Biochemist: What are the two sequences?

Structural biologist: The target is a peptidase A2 domain-containing protein from the Parcubacteria group, possibly just one domain of it: MAWSKYKYTCQADGEGGFACDLPFIVVKLHLGSRTMRVTALIDSGCTTTHIRTDIASALGLDLSAAKEKNSSGITGSAIGKHLKMQIEIEGHGGPFESPAVFIPSLPVPMLLGQNNFFDKFNVKFEKQKASFFIERIAD

The starting binder is a nanobody, numbered sequentially along its chain: EVQLVESGGGLVQAGGSLGLSCSASGLVLSAYDVGWYRQAPGKQREFVARINVLGITNYADTVKGRFTISRDNAKNTVYLQMNSLKPEDTAVYYCSSRLLNEDPYWGQGTLVTVSS

A model of the two together, with the target as the first chain:
Amino acid sequence: MAWSKYKYTCQADGEGGFACDLPFIVVKLHLGSRTMRVTALIDSGCTTTHIRTDIASALGLDLSAAKEKNSSGITGSAIGKHLKMQIEIEGHGGPFESPAVFIPSLPVPMLLGQNNFFDKFNVKFEKQKASFFIERIAD
Amino acid sequence: EVQLVESGGGLVQAGGSLGLSCSASGLVLSAYDVGWYRQAPGKQREFVARINVLGITNYADTVKGRFTISRDNAKNTVYLQMNSLKPEDTAVYYCSSRLLNEDPYWGQGTLVTVSS
């Protein structure tokens, strides 16, 4: 797959200007025939992809069978429900399976982590040009 | 199909308060940047308030301190609380949701009339 160019998302900063600070992309989540598009932050600092639990509820995902695990990371310990999800970066070879942890208090809808995202995609950040690039690694 | 539905509009006296709701089907509002816009007769649509995916809020200068945008993720609903209403706040109020840089979805609007 070729490199796709993305822009850092510009948000109103509350001061009358704009800040283009975070590498957000659109992710499509699949549950059977249901799909839902969400904003996800590319986060090389987390190992497992994180999804906020309100997203799971909206998609109709049943978390009752998910294993609850203590997750330790750079930012401390958390308890989250772990399941595998089918996720898709549109234009990059269709859905792929990823482990995910579901966190109620996540400050963004979704984080894309080391496992199964950075394993499958090269990411190049050109922050000075307010751009980043994604390329799916050939199997 | 994505649908945004505004509700809560009506007639209110100047100095009064009114709460608007924006409910969605086909998308999760907390994963979108959500805003309120308004259009008075003969004027262009103008920005009122916005809440982004991080929960950061922004307001037009004309409504700061009087209007509050908030989000209830469990109900998939965004609210606009309007206090100290003035006749110049009379407009059709529209809910808008945007996924990053994509074209926004719009609701049909709800009329707010503020009488003196």

Biochemist: Where does it sit?

Structural biologist: Across the target's strands at F24–V26 and M36–T39, reaching R52, the helix at D54–A58 and the loop at P109. The surface is largely hydrophobic, with scattered charges. Nothing here is measured: every structure and effect on binding is a prediction. Each design is built on and compared with the best so far, the template.

Biochemist: What does V53P in CDR2 do?

Structural biologist: It is expected to reduce affinity. Valine packs against the target's F24, T39 and P109. Proline keeps only P109, and a new backbone hydrogen bond to target R52 apparently cannot compensate.

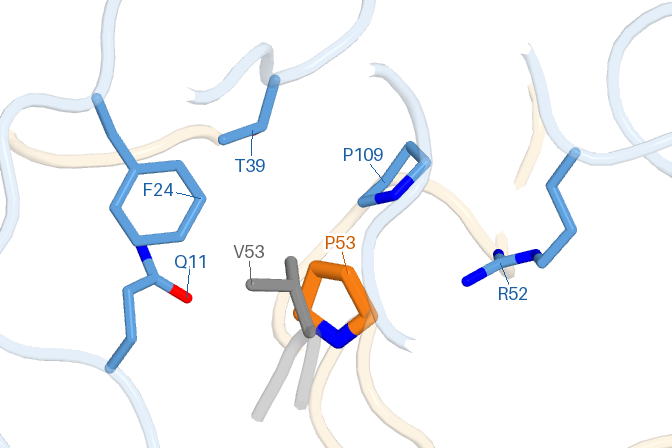
V53P near target F24, T39 and P109, with the old side chain gray, the new one orange and target residues blue. The close-ups each come from a single predicted structure, whose polar contacts are dashed; the description keeps to bonds found in a majority of the models.

Biochemist: And S30L with A31K, in CDR1?

Structural biologist: A far weaker binder is expected, with no reliable pose. Serine hydrogen-bonds to the target's R52 and D54, while alanine nestles against its V38 and P109. Leucine has no hydroxyl, and lysine may be too long and charged for that spot.

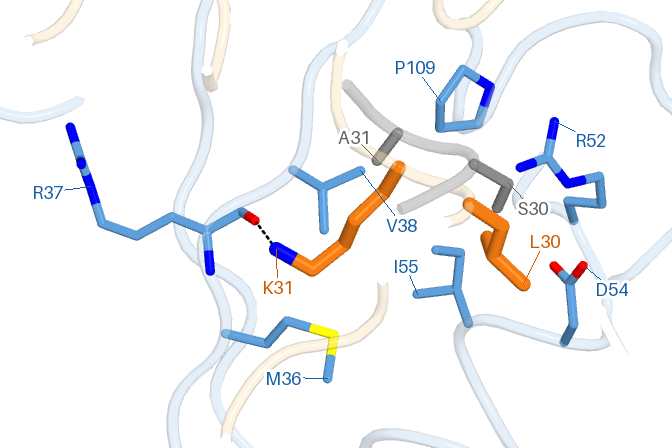
S30L and A31K beside target V38, R52, D54 and P109.

Biochemist: Y32V in CDR1, with L54I in CDR2?

Structural biologist: The pair is predicted to destabilize the complex. Tyrosine only grazes target R37, and valine makes no lasting contact, while isoleucine settles against target V108. These small shifts don't explain the loss.

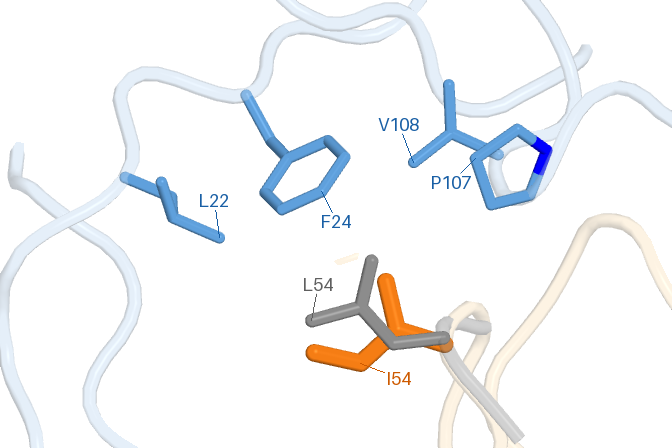
L54I among target L22, F24, P107 and V108.

Biochemist: What about one mutation per CDR: D33Y, N58E and L99E?

Structural biologist: They are expected to reduce affinity sharply, and the binder cannot be placed with confidence. Its D33 and N58 hardly engage the target, but L99 lies against target V26, R37 and V38. Burying a charge there could be costly, though the mutations aren't separated.

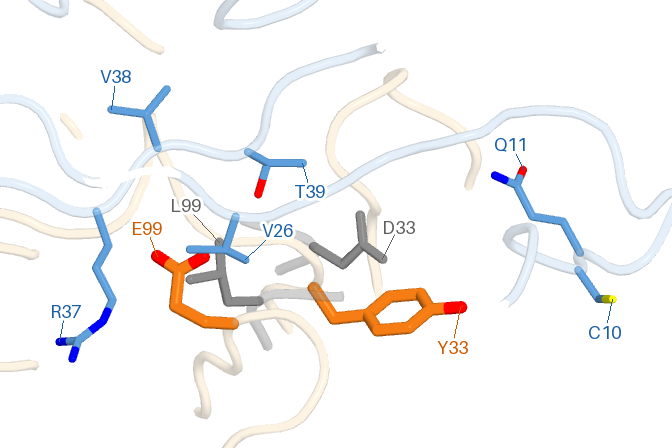
L99E and D33Y near target Q11, V26, R37 and V38.

Biochemist: S30P, D33E and L54I?

Structural biologist: This is expected to be a weaker binder. Proline keeps the backbone bond to target R52 but loses serine's side-chain bonds, and binder N73 also loses its bond to target D54. Glutamate still just brushes target Q11, and isoleucine meets target F24. The thinner polar network may be responsible.

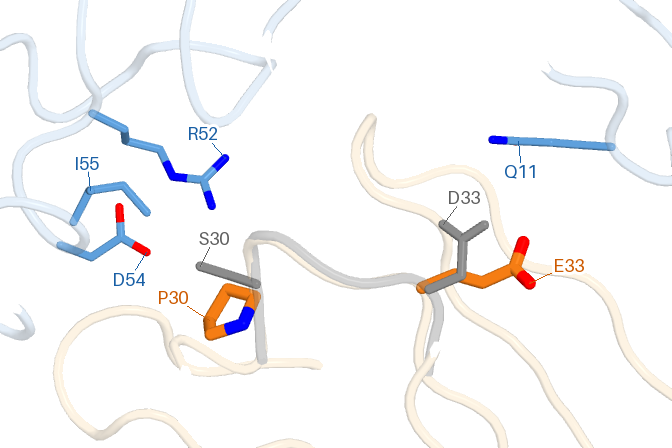
S30P and D33E with target Q11, R52 and D54.

Biochemist: How about S30D, with E102R in CDR3?

Structural biologist: They are predicted to destabilize the complex severely, leaving the pose uncertain. Aspartate would face target D54, and arginine replaces a glutamate that forms a salt bridge with target R37. Either could cause like-charge repulsion.

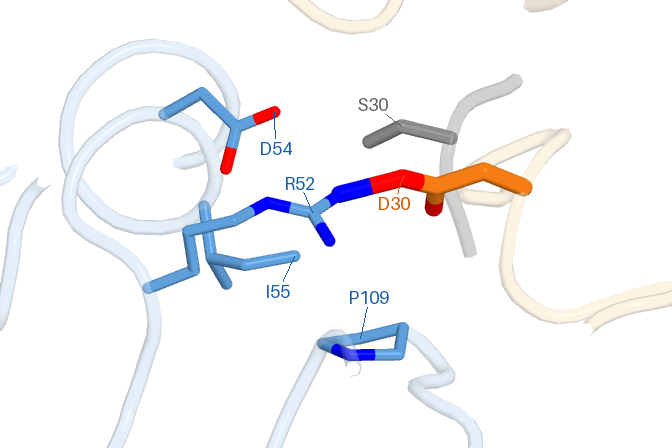
S30D next to target R52 and D54.

Biochemist: V53F and L54Y, plus N101D in CDR3?

Structural biologist: Together they are expected to enhance affinity, and this becomes the template. Phenylalanine keeps valine's partners and adds the target's Q11 and V108. Tyrosine rests on those same residues, where leucine makes only glancing contact, and aspartate reaches target T9, unlike asparagine. The rings plausibly cover more surface, but the credit is shared.

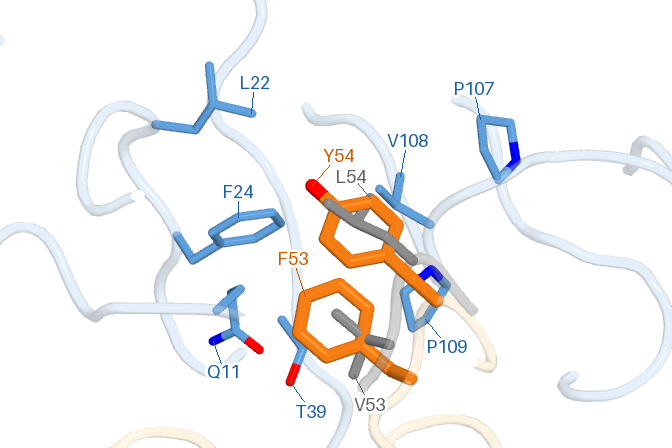
V53F and L54Y against target Q11, F24, V108 and P109.

Biochemist: What happens with Y32F?

Structural biologist: A stronger binder is expected, so it is carried forward. Tyrosine scarcely touches target R37, whereas phenylalanine packs against V26, R37, V38 and T39. The binder's G26 and V28 also pair backbone to backbone with R37, though CDR2 gives up some packing. Shedding the hydroxyl probably lets the ring settle into this nonpolar patch.

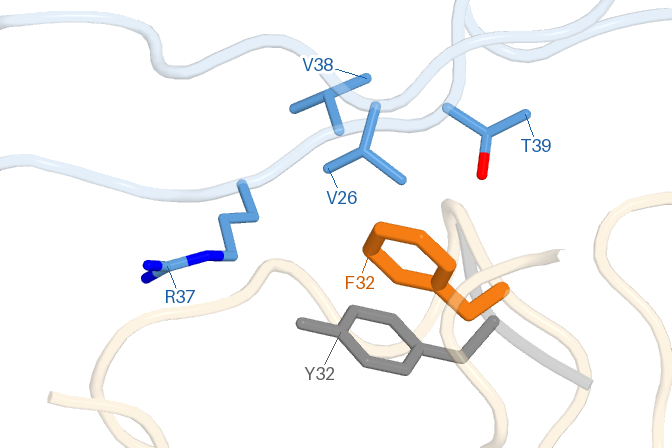
Y32F beside target V26, R37, V38 and T39.

Biochemist: A31L and D33T, on either side of it?

Structural biologist: These are expected to reduce affinity greatly. Leucine reaches target I55 but loses alanine's backbone bond to target T39, and the pairing with target R37 disappears, although CDR2 regains packing. Threonine, like aspartate, only skims target Q11. I suspect the extra bulk at 31 displaces CDR1.

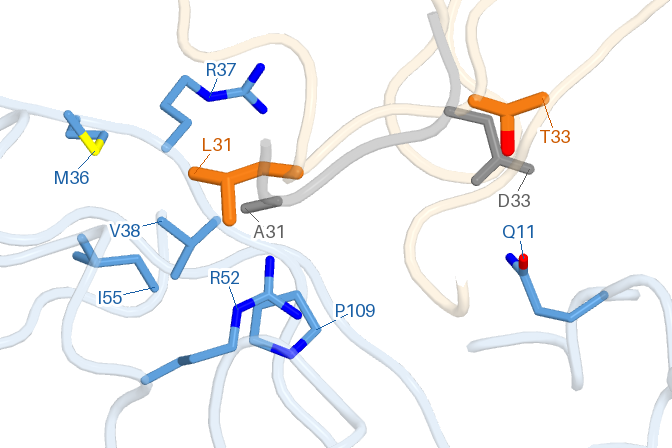
A31L and D33T near target Q11, V38, I55 and P109.

Biochemist: And F32L alone?

Structural biologist: It is predicted to destabilize the complex strongly. Leucine holds none of phenylalanine's contacts, and binder V28 loses its backbone bond to target R37. CDR3 picks up some packing, evidently too little. Hydrophobicity alone seems insufficient here without the flat ring.

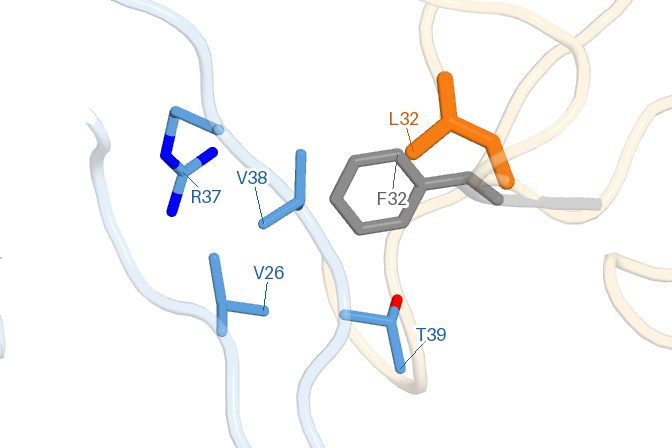
F32L by target V26, R37, V38 and T39.

Biochemist: T57I in CDR2, with L100G in CDR3?

Structural biologist: The pair is expected to enhance affinity and enters the template. Neither residue at 57 steadily touches the target. Glycine abandons leucine's packing on target T9, F24, I25 and V26, but binder L99 now covers that patch. Glycine may let the loop rearrange, though T57I could contribute indirectly.

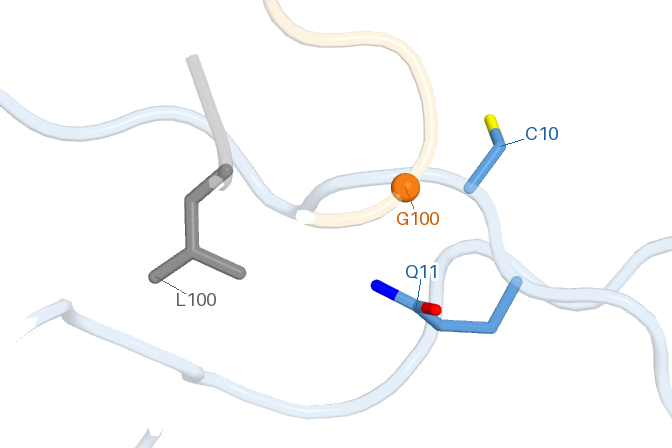
L100G near target C10 and Q11, with the old binder laid onto the new pose.

Biochemist: I56H in CDR2?

Structural biologist: Predicted affinity is essentially unchanged, so the template stays. Isoleucine leans on target G14 and histidine finds no stable partner, suggesting that this contact matters little.

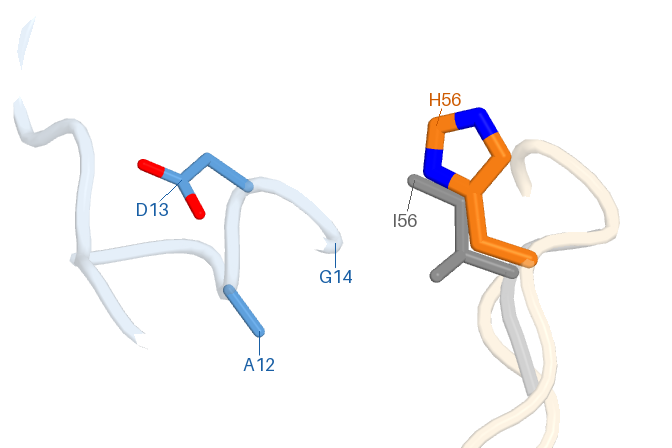
I56H beside target A12, D13 and G14.

Biochemist: What of A31K, F32L and G100S?

Structural biologist: That is expected to be a much weaker binder, without a trustworthy pose. It removes both the small alanine against target V38 and P109 and the ring against target V26, R37 and V38. F32L is already damaging alone in the predictions, so we learn little about serine replacing the lightly touching glycine.

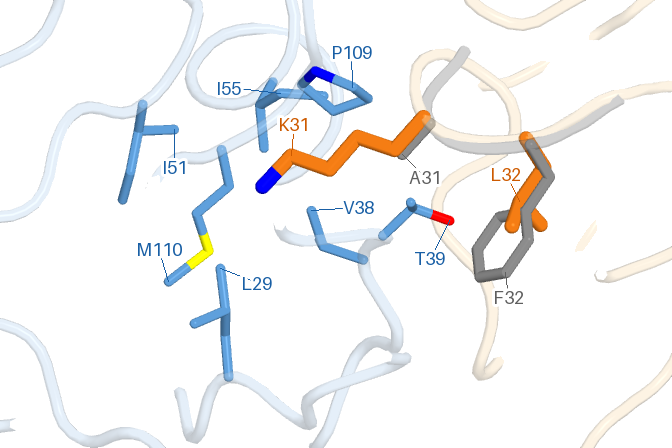
A31K and F32L near target V38, T39 and P109, with the variant laid onto the earlier design's pose.

Biochemist: S30A, F53S and E102Q?

Structural biologist: The combination is expected to reduce affinity. Positions 30 and 53 keep their backbone bonds to target R52, but alanine loses the bond to target D54, and serine loses all of phenylalanine's packing. Glutamine loosens the contact that E102 now makes with target T9. The missing ring may matter most.

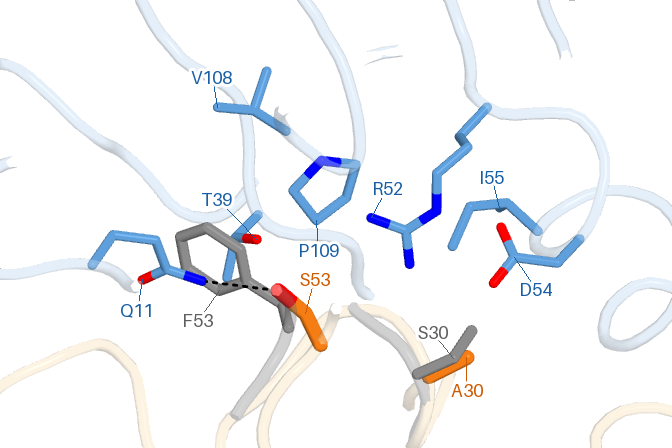
F53S and S30A with target T39, R52, D54, V108 and P109.

Biochemist: L99M in CDR3?

Structural biologist: It is predicted to leave the complex about as stable, and leucine is kept. Methionine covers the target's F24, I25, V26 and T39 as leucine does, missing T9. Binder G100 gains a bond to target Q11, while binder Y54 slips off target V108. A similarly sized nonpolar chain seems to serve equally well.

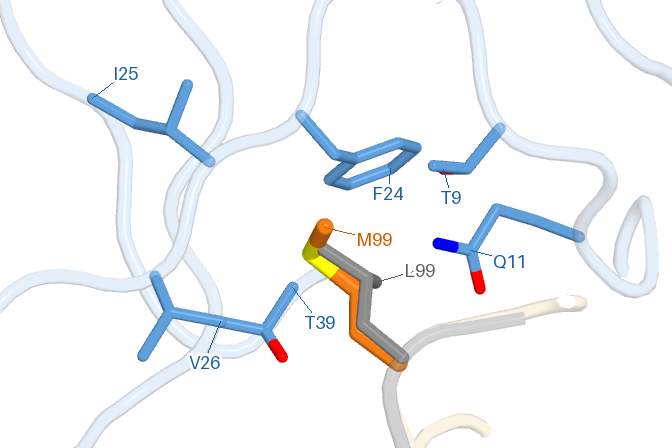
L99M against target F24, I25, V26 and T39.

Biochemist: Y54F, D101R and E102N?

Structural biologist: A weaker binder is expected. Phenylalanine retains tyrosine's packing on target P107 and V108. However, arginine forfeits the salt bridge that D101 now forms with target K7 and its bond to the backbone of target C10, while asparagine leaves target T9. Those losses probably outweigh new contacts around target Q11–D13.

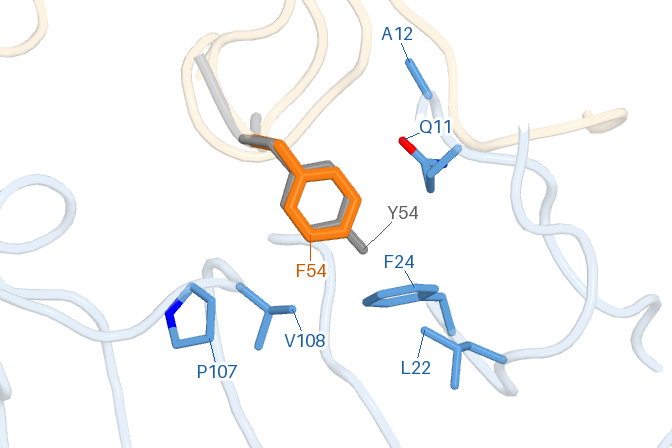
Y54F near target Q11, P107 and V108.

Biochemist: V28D in CDR1?

Structural biologist: It is predicted to destabilize the complex drastically, and no dependable pose emerges. Valine sits among the target's M36, V38, I55, A58 and L59, with its backbone bonded to R37. Aspartate would presumably have to shed its water in that greasy pocket with no countercharge inside.

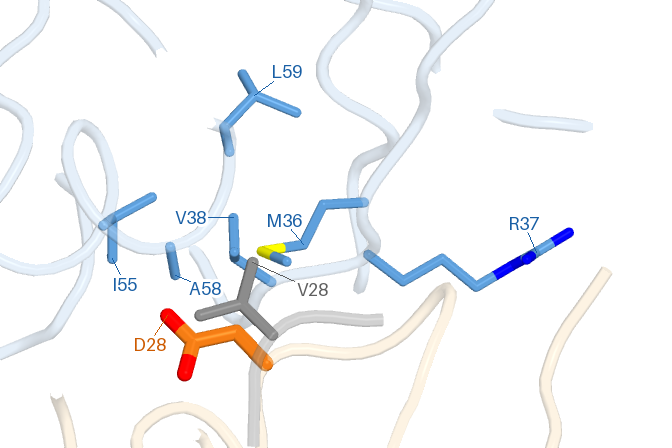
V28D among target M36, V38, I55, A58 and L59.

Biochemist: Which design is best overall?

Structural biologist: The one carrying Y32F, V53F, L54Y, T57I, L100G and N101D. It has a confidently predicted interface and is expected to be a far stronger binder than the start: EVQLVESGGGLVQAGGSLGLSCSASGLVLSAFDVGWYRQAPGKQREFVARINFYGIINYADTVKGRFTISRDNAKNTVYLQMNSLKPEDTAVYYCSSRLGDEDPYWGQGTLVTVSS

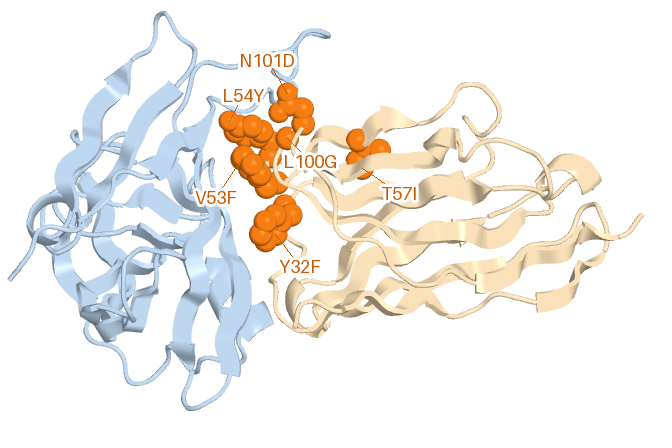
The final complex, target pale blue and binder pale orange, with side chains that differ from the start as orange spheres.

Biochemist: So what does this target want from a binder?

Structural biologist: The predictions favor a close-fitting CDR1: valine at 28 in the pocket by target M36 and I55, serine at 30 bonding to target D54, a small alanine at 31, and phenylalanine at 32 over target V26 and V38, with the loop's backbone paired to target R37. In CDR2 they favor aromatic rings at 53 and 54 around target V108. In CDR3 they favor leucine or methionine at 99 on target F24–V26, glycine beside it, and aspartate at 101 facing target K7. Support for positions 30, 31, 54, 100 and 101, and for the ring at 53, comes only from combined mutations.

They disfavor a charge at 28, leucine at 32 and proline at 53, and probably also bulk at 31, a charge at 99 and arginine in place of CDR3's acidic residues.